# Nanobody variants against a putative RNA-binding protein from Gemmatimonadota

The target was a putative RNA-binding protein from Gemmatimonadota, associated with an RNase of the E/G family. The binding site lay along an exposed β-strand and took in the neighbouring strands and loops.

Target sequence: MAEPSYAAGETIEIHYLRPPDRVTVFRQRVVDDNETVVVTYLPSAELRKPVMAGGRVVLEPGAPVVWFSYRGETWHDVGRFHLADGTFTGIYANVLTPVRMRGARWDTTDLFLDVWMGADGRVELLDRDEFDAAVAKGVVSAADAERAFTEAERLIQGARQGAWPPAHVAEWTLERVREVAGAAG

Starting nanobody (VHH): EVQLLESGGGLVQPGGSLRLSCAASGFSVSDYPMSWVRQAPGKGPEWVSGIMTLTLVLYYARSVEGRFTISRDNSKNTLYLQMNSLRAEDTAVYYCAKYRKGDGGHGSLNFEHRGQGTLVTVSS

In silico complex, binder last:
Amino acid sequence: MAEPSYAAGETIEIHYLRPPDRVTVFRQRVVDDNETVVVTYLPSAELRKPVMAGGRVVLEPGAPVVWFSYRGETWHDVGRFHLADGTFTGIYANVLTPVRMRGARWDTTDLFLDVWMGADGRVELLDRDEFDAAVAKGVVSAADAERAFTEAERLIQGARQGAWPPAHVAEWTLERVREVAGAAG
Amino acid sequence: EVQLLESGGGLVQPGGSLRLSCAASGFSVSDYPMSWVRQAPGKGPEWVSGIMTLTLVLYYARSVEGRFTISRDNSKNTLYLQMNSLRAEDTAVYYCAKYRKGDGGHGSLNFEHRGQGTLVTVSS
């Protein structure tokens, strides 16, 4: 059960399956690996339209993102979201199958639900309608749907109790990430 | 004005590899979303892979993911499709497609231009 270690500056590709039949590959640079979490940097998000949460723009096209991908049986990742000018807006968790880290190739399946925690501390479940539609179409199994919803509920409860996100998410600011990415590159 | 010239097709055994090229003229490949689309005999067109203006995010149909790699060389104004681990069901005419800015490249067949295509035959 040994998992690979990643060095700062290494490039990985996350193969993100959105059921039923689309894979998006995100190329990201490793910033840190502490055996539980791998921190990666996406310097410019390529989006068709801004990401919205709580009626506000929380991620703009071209904005940087700091991502946190977890080893083991963790059914989410975490992103620090920003506006294009680098202003921090909040924490975004995608509910997904555990990330399979096979060298420079990572694989996961999007389960549609997302949890938002704004910079103001407000917590919101996102994209429930997309999740419900995916379940109704049978593109997400009943078992995965149950696990995804349970994971989202745990994150929301953790956020309300001050137990989520973990301290490392706050510690890896965009400024720190850029310093490491600049030194490595 | 816009031209797209595909090449690199041919006959190959299952498990083999081919690299398709799409030489573009009349526009810069870095400025527009682009994709590879294929059409098997007697079937409708199928989107295969796409690239937007940045290369940090690449798009693939699930059926080809892990086997095919889209890329481009801006200095040669050329789009590529590296095809590995080919299967009989990959047999098709492959087209390079150019989209309008703000349009597809990530699963859409609503392209503005396409080339004449290059035939890939995967047969034992």

None of these nanobodies was made or assayed, and every structure and binding effect is a prediction. Residues are numbered sequentially along each chain, without an antibody numbering scheme.

In the starting model, the nanobody's CDR2 and adjoining framework paired with the target strand, the backbones of Leu56, Leu58 and Tyr60 hydrogen-bonding to those of target Arg27, Val25 and Val23. At one end, binder residues 52 to 54 gathered around target Glu46. At the other, binder Arg62 met target Leu17, Pro20 and Asp21, while binder Glu65 engaged target His15 and Arg105. Each mutant was built on, and compared with, the best design up to that point, called the parent sequence.

1. L56F replaced a CDR2 leucine that paired with the backbone of target Arg27 and rested against target Leu42 and Pro43. By the model, the mutant was far less likely to bind, and leucine stayed. The complex could not be placed reliably, so there were no new contacts to interpret. The space beside Leu42 and Pro43 may be too tight for a rigid aromatic ring.

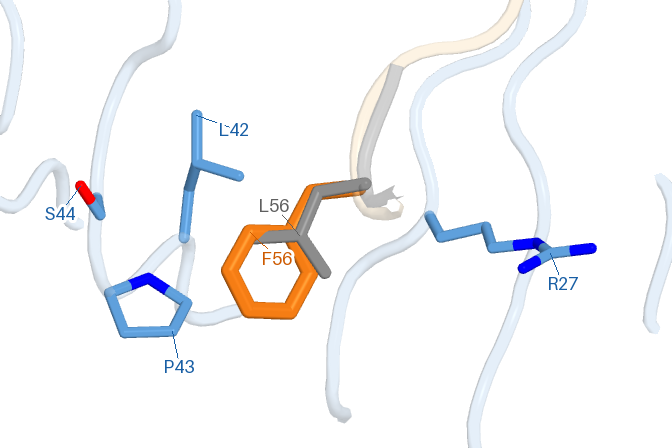
The L56F swap, with the old side chain in gray, the new one in orange, and target Arg27, Leu42, Pro43 and Ser44 in blue. These views use one predicted model apiece and draw its polar contacts as dashes; the text goes by what most predictions agree on, which may be fewer bonds.

2. V29I enlarged a CDR1 valine that had no persistent contact with the target. The predicted chance of binding hardly moved, and the parent sequence stood. Isoleucine did not engage the target either, which probably explains the indifference.

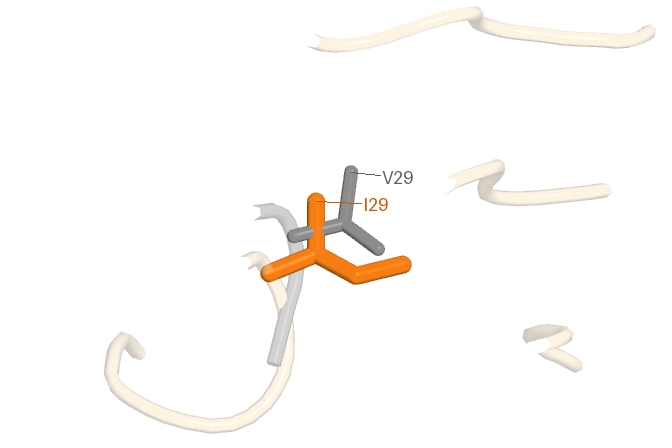
The V29I swap, with no target residue near enough to be drawn.

3. T55G removed the side chain of a CDR2 threonine that only grazed target Arg27. The model made this mutant far more likely to bind, and it became the parent sequence. Gly55 hydrogen-bonded to Arg27 through its backbone, the backbones of binder Leu56 and Val57 gained bonds to target Glu46, and Val57 also settled against that glutamate. Binder Thr53 lost its side-chain bond to Glu46, and binder Arg62 its backbone pairing with target Asp21. Glycine can adopt backbone angles that are strained for threonine, and probably let the turn close around Glu46.

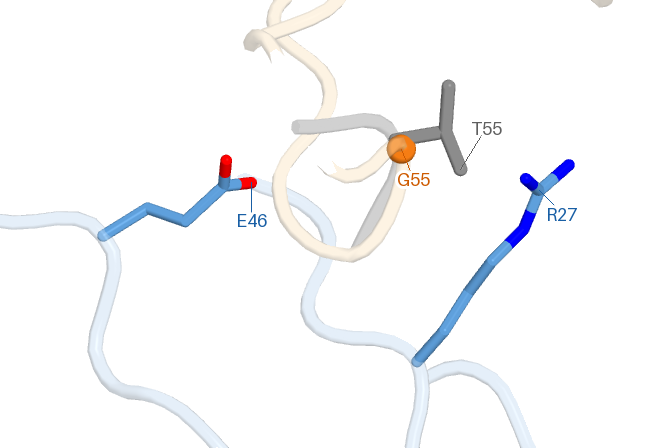
The T55G swap beside target Arg27 and Glu46.

4. L54R put a positive charge in place of a CDR2 leucine that lay against target Glu46 and bonded to it through the backbone. Binding was modelled as about equally likely, so the swap was not kept. Arg54 preserved those contacts and also touched target Ser44, but formed no salt bridge with Glu46. Merely bringing an opposite charge nearby seemed to add little.

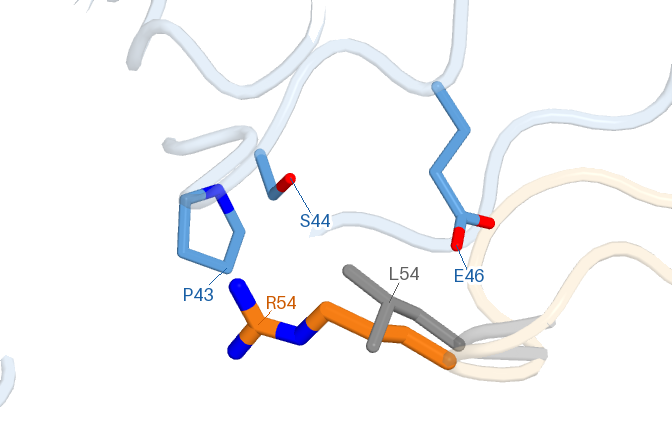
The L54R swap with target Pro43, Ser44 and Glu46.

5. M52R exchanged the CDR2 methionine that leaned on target Glu46. This mutant was less likely to bind, by the model, and was set aside. Arg52 still lay against Glu46 and bonded to its backbone, and binder Arg62 recovered its pairing with target Asp21. No salt bridge appeared, so the cost of taking a charged group partly out of water may have gone unpaid.

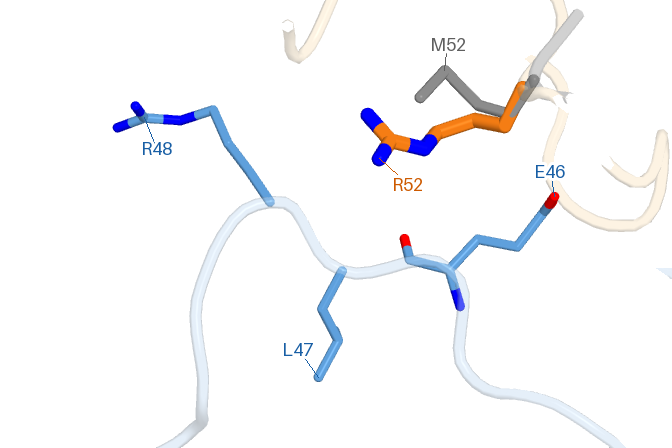
The M52R swap near target Glu46, Leu47 and Arg48.

6. L54F placed an aromatic ring where leucine sat against target Glu46. The model rated binding less likely, and leucine was retained. Phe54 kept the Glu46 contacts and reached target Ser44, while binder Arg62 again paired with target Asp21. These contacts do not explain the decline, though a stiff ring may fit the turn less comfortably than flexible leucine or arginine.

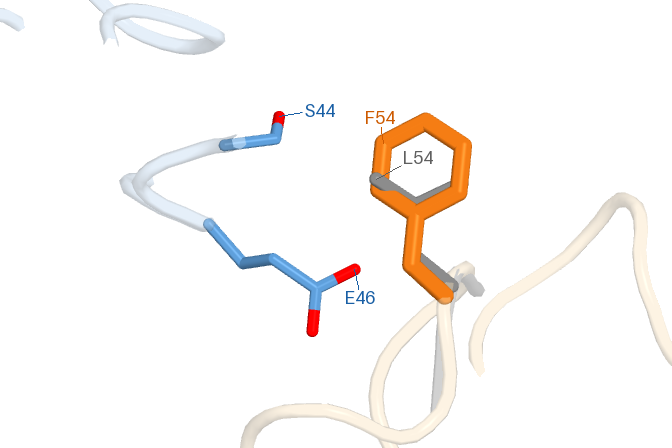
The L54F swap next to target Ser44 and Glu46.

7. V57N introduced an amide at the CDR2 valine that touched target Phe26 and Glu46 and bonded to the latter through its backbone. Predicted binding became less likely, leaving the parent sequence unchanged. Asn57 kept the Phe26 contact and the backbone bond, but traded packing against Glu46 for a hydrogen bond to its main chain. Binder Arg62 also regained its pairing with target Asp21. The polar gains apparently did not replace a nonpolar side chain beside the Phe26 ring.

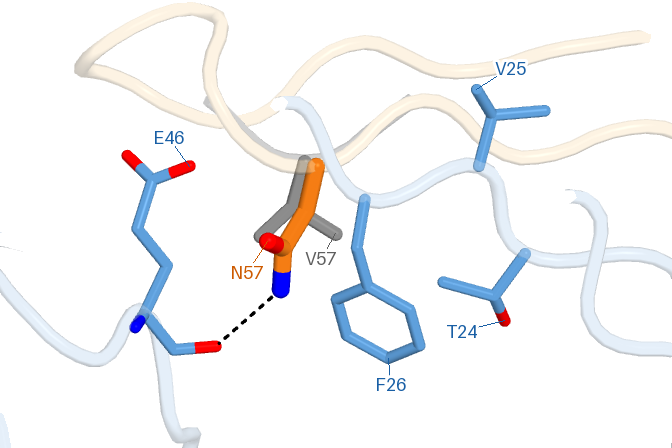
The V57N swap with target Thr24, Val25, Phe26 and Glu46.

8. L58V shortened a CDR2 leucine that paired with the backbone of target Val25 and, in this parent sequence, lay across target Val25 and Arg27. The mutant came out less likely to bind in the model and was dropped. Val58 held on to Val25 but no longer reached Arg27, although binder Tyr59 now touched target Arg22 and binder Arg62 paired with target Asp21. A short, β-branched side chain probably covered this face of the strand less well.

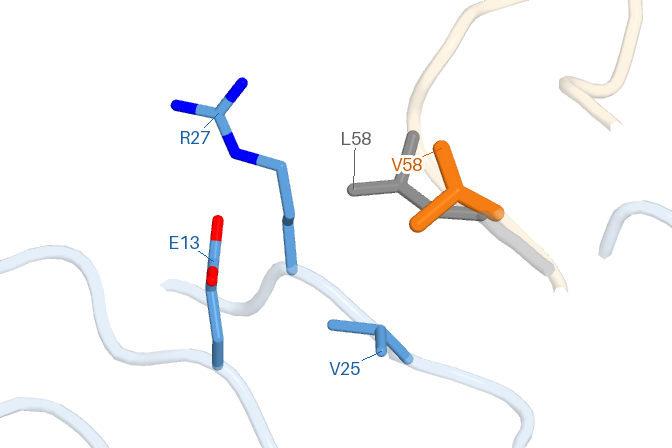
The L58V swap among target Glu13, Val25 and Arg27.

9. T53P put proline at a CDR2 threonine whose backbone hydrogen-bonded to target Glu46. By the model it was more likely to bind, and Pro53 joined Gly55 in the parent sequence. Proline, which has no backbone NH, gave up that bond and only brushed Glu46. Binder Arg62 regained its pairing with target Asp21, while binder Leu58 slipped off target Arg27. That pairing had also returned in poorer mutants, so a likelier explanation is that proline held the loop in a suitable shape.

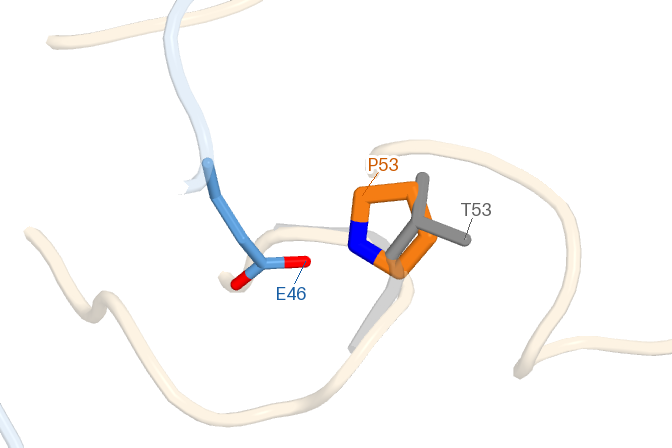
The T53P swap beside target Glu46.

10. L54W brought tryptophan to the leucine position bordering target Glu46. The computed likelihood of binding fell, and the swap was discarded. Trp54 touched target Ser44 and Glu46 and kept the backbone bond, just as arginine and phenylalanine had. With contacts so alike, the aromatic residues may have shared a problem of bulk and rigidity.

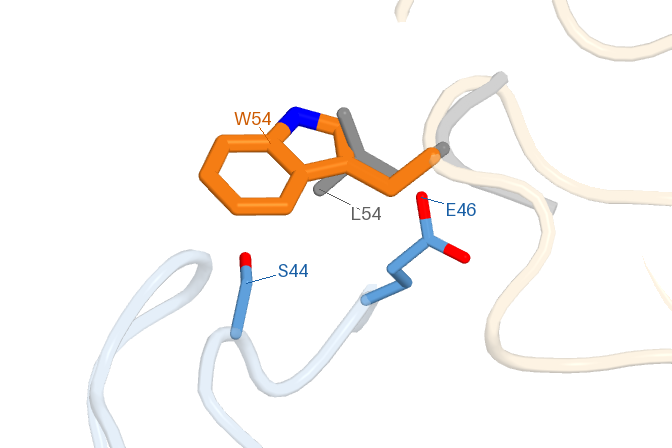
The L54W swap with target Ser44 and Glu46.

11. H106D gave a negative charge to the CDR3 position where histidine rested on target Arg22. This mutant was more likely to bind, according to the model, and became the parent sequence. Asp106 formed salt bridges with target Arg22 and Arg48, bonded to Arg22 through its backbone and lay against Arg48. An unfavourable approach between binder Glu65 and target Asp107 also disappeared. A carboxylate probably suited this basic patch better than a mostly neutral histidine.

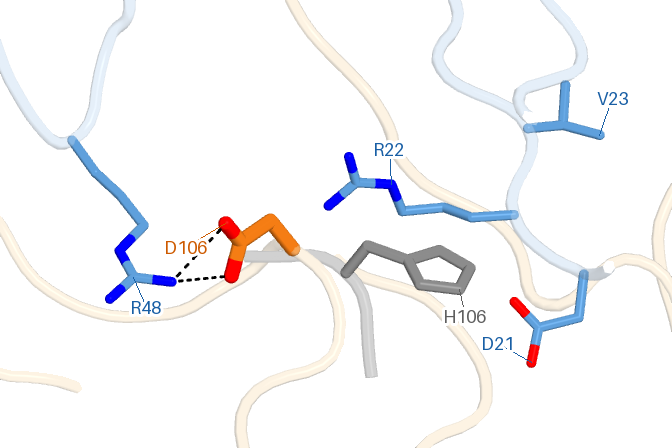
The H106D swap with target Asp21, Arg22, Val23 and Arg48.

12. L58M replaced the leucine whose remaining contact was its backbone pairing with target Val25. The model found the mutant about as likely to bind, so leucine remained. Met58 kept the pairing and stretched over target Val25 and Arg27, but binder Asp106 lost its salt bridge to target Arg22, and binder Glu65 again approached target Asp107. Gains and losses may have cancelled. Taken with valine, the result suggested that this position prefers a longer nonpolar chain.

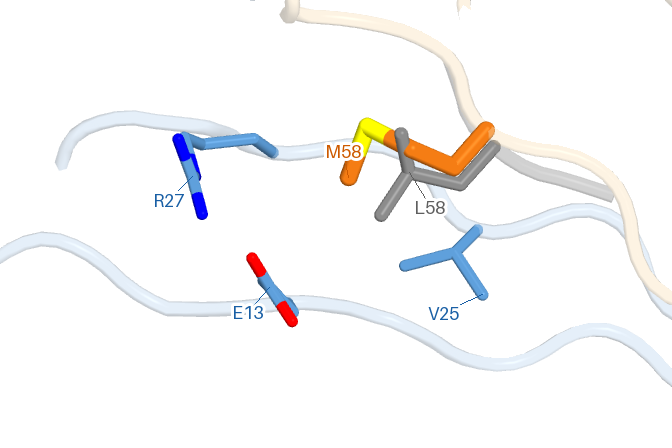
The L58M swap near target Glu13, Val25 and Arg27.

13. P53G exchanged the proline that lightly touched target Glu46 for the most flexible residue. Binding was predicted to be less likely, and proline was kept. Gly53 restored the backbone bond to Glu46, while binder Asp106 lost its salt bridge to target Arg22. A looser loop plausibly cost more than the hydrogen bond returned.

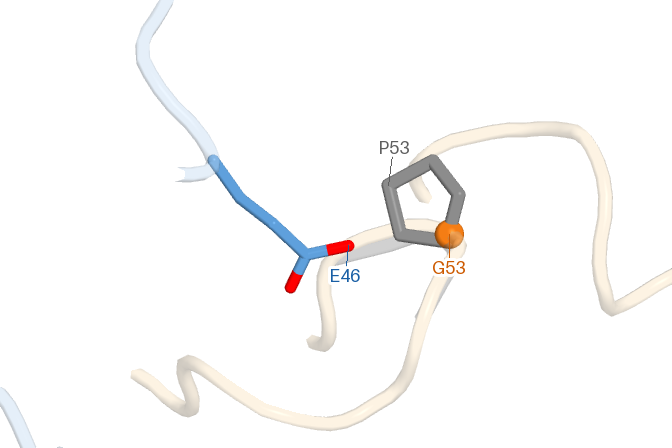
The P53G swap next to target Glu46.

14. P53V put a nonpolar residue of similar size at the same proline, on the fringe of target Glu46. The model judged it less likely to bind than the parent sequence, which stood. Val53 also restored the backbone bond to Glu46, and binder Asp106 no longer rested against target Arg48. Threonine, glycine and valine all made that bond yet trailed proline, pointing to the ring's restraint of the backbone as the useful property.

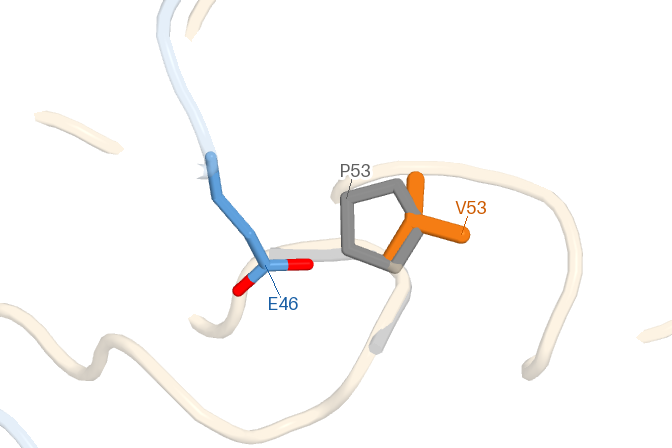
The P53V swap alongside target Glu46.

15. G104S added a small polar side chain to a CDR3 glycine that skimmed target Arg48. The modelled chance of binding was essentially unchanged, and glycine stayed. Ser104 made equally faint contact, while binder Asp106 lost its packing and salt bridge with Arg48. Its remaining hold on target Arg22 may have sufficed.

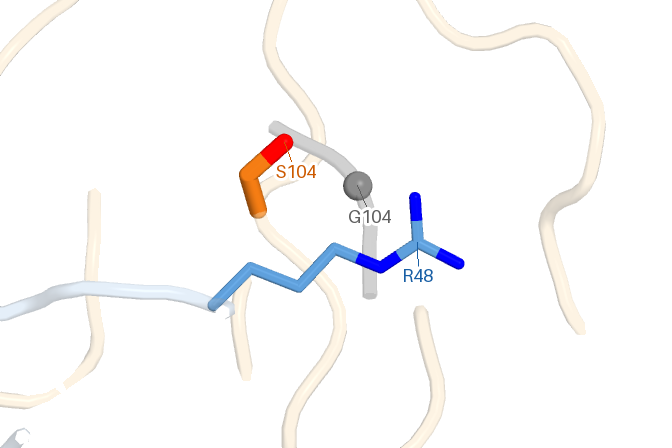
The G104S swap near target Arg48.

16. D103E lengthened a CDR3 aspartate that made only glancing contact with target Arg48. By the model, this mutant was about as likely to bind as the parent sequence, and it was not carried forward. Glu103 engaged Arg48 no more closely, and binder Asp106 lost its salt bridge to target Arg22. Together with the previous mutant, this suggested that Asp106 could get by with either arginine as its charge partner.

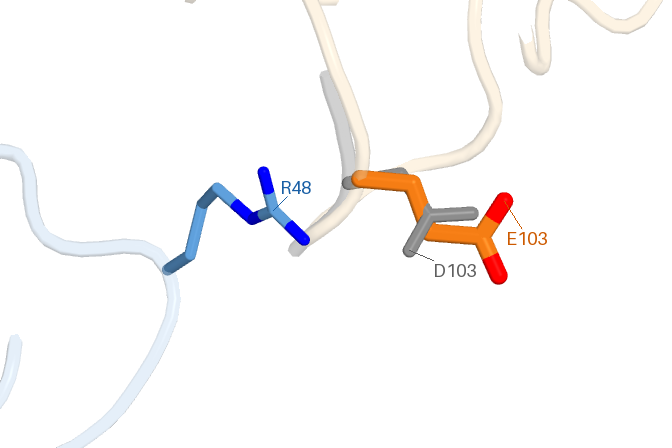
The D103E swap beside target Arg48.

The highest-ranked design in the series was T53P+T55G+H106D. The model placed its interface with confidence and found it far more likely to bind than the starting nanobody.

Final sequence: EVQLLESGGGLVQPGGSLRLSCAASGFSVSDYPMSWVRQAPGKGPEWVSGIMPLGLVLYYARSVEGRFTISRDNSKNTLYLQMNSLRAEDTAVYYCAKYRKGDGGDGSLNFEHRGQGTLVTVSS

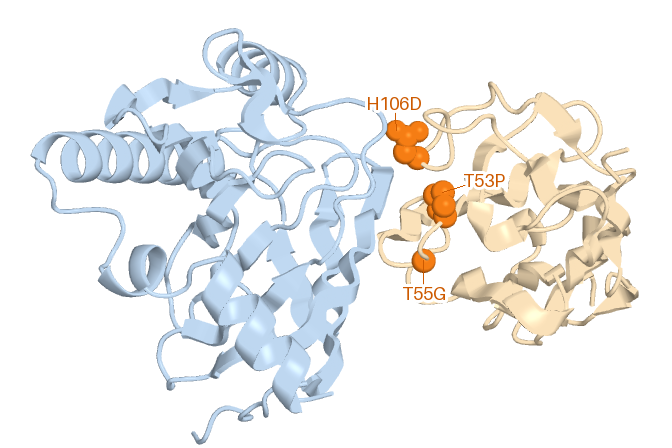
The whole final complex, with the target in pale blue, the binder in pale orange, and the side chains that differ from the start as orange spheres.

Overall, the predictions favored a binder that paired its backbone with the target strand from Val23 to Arg27 through positions 56, 58 and 60, with binder Arg62 and Glu65 supplying polar contacts at one end. Along that stretch they preferred nonpolar side chains: leucine at 56 against target Leu42 and Pro43, valine at 57 beside target Phe26, and leucine or methionine at 58. Around target Glu46, loop shape appeared to matter more than opposite charge, with methionine at 52, proline at 53, leucine or arginine at 54 and, above all, glycine at 55. Charge was rewarded at binder position 106, where aspartate faced target Arg22 and Arg48. The predictions argued most strongly against phenylalanine at 56, and also against aromatic rings at 54, arginine at 52, asparagine at 57, valine at 58, and giving up Pro53 for a backbone hydrogen bond.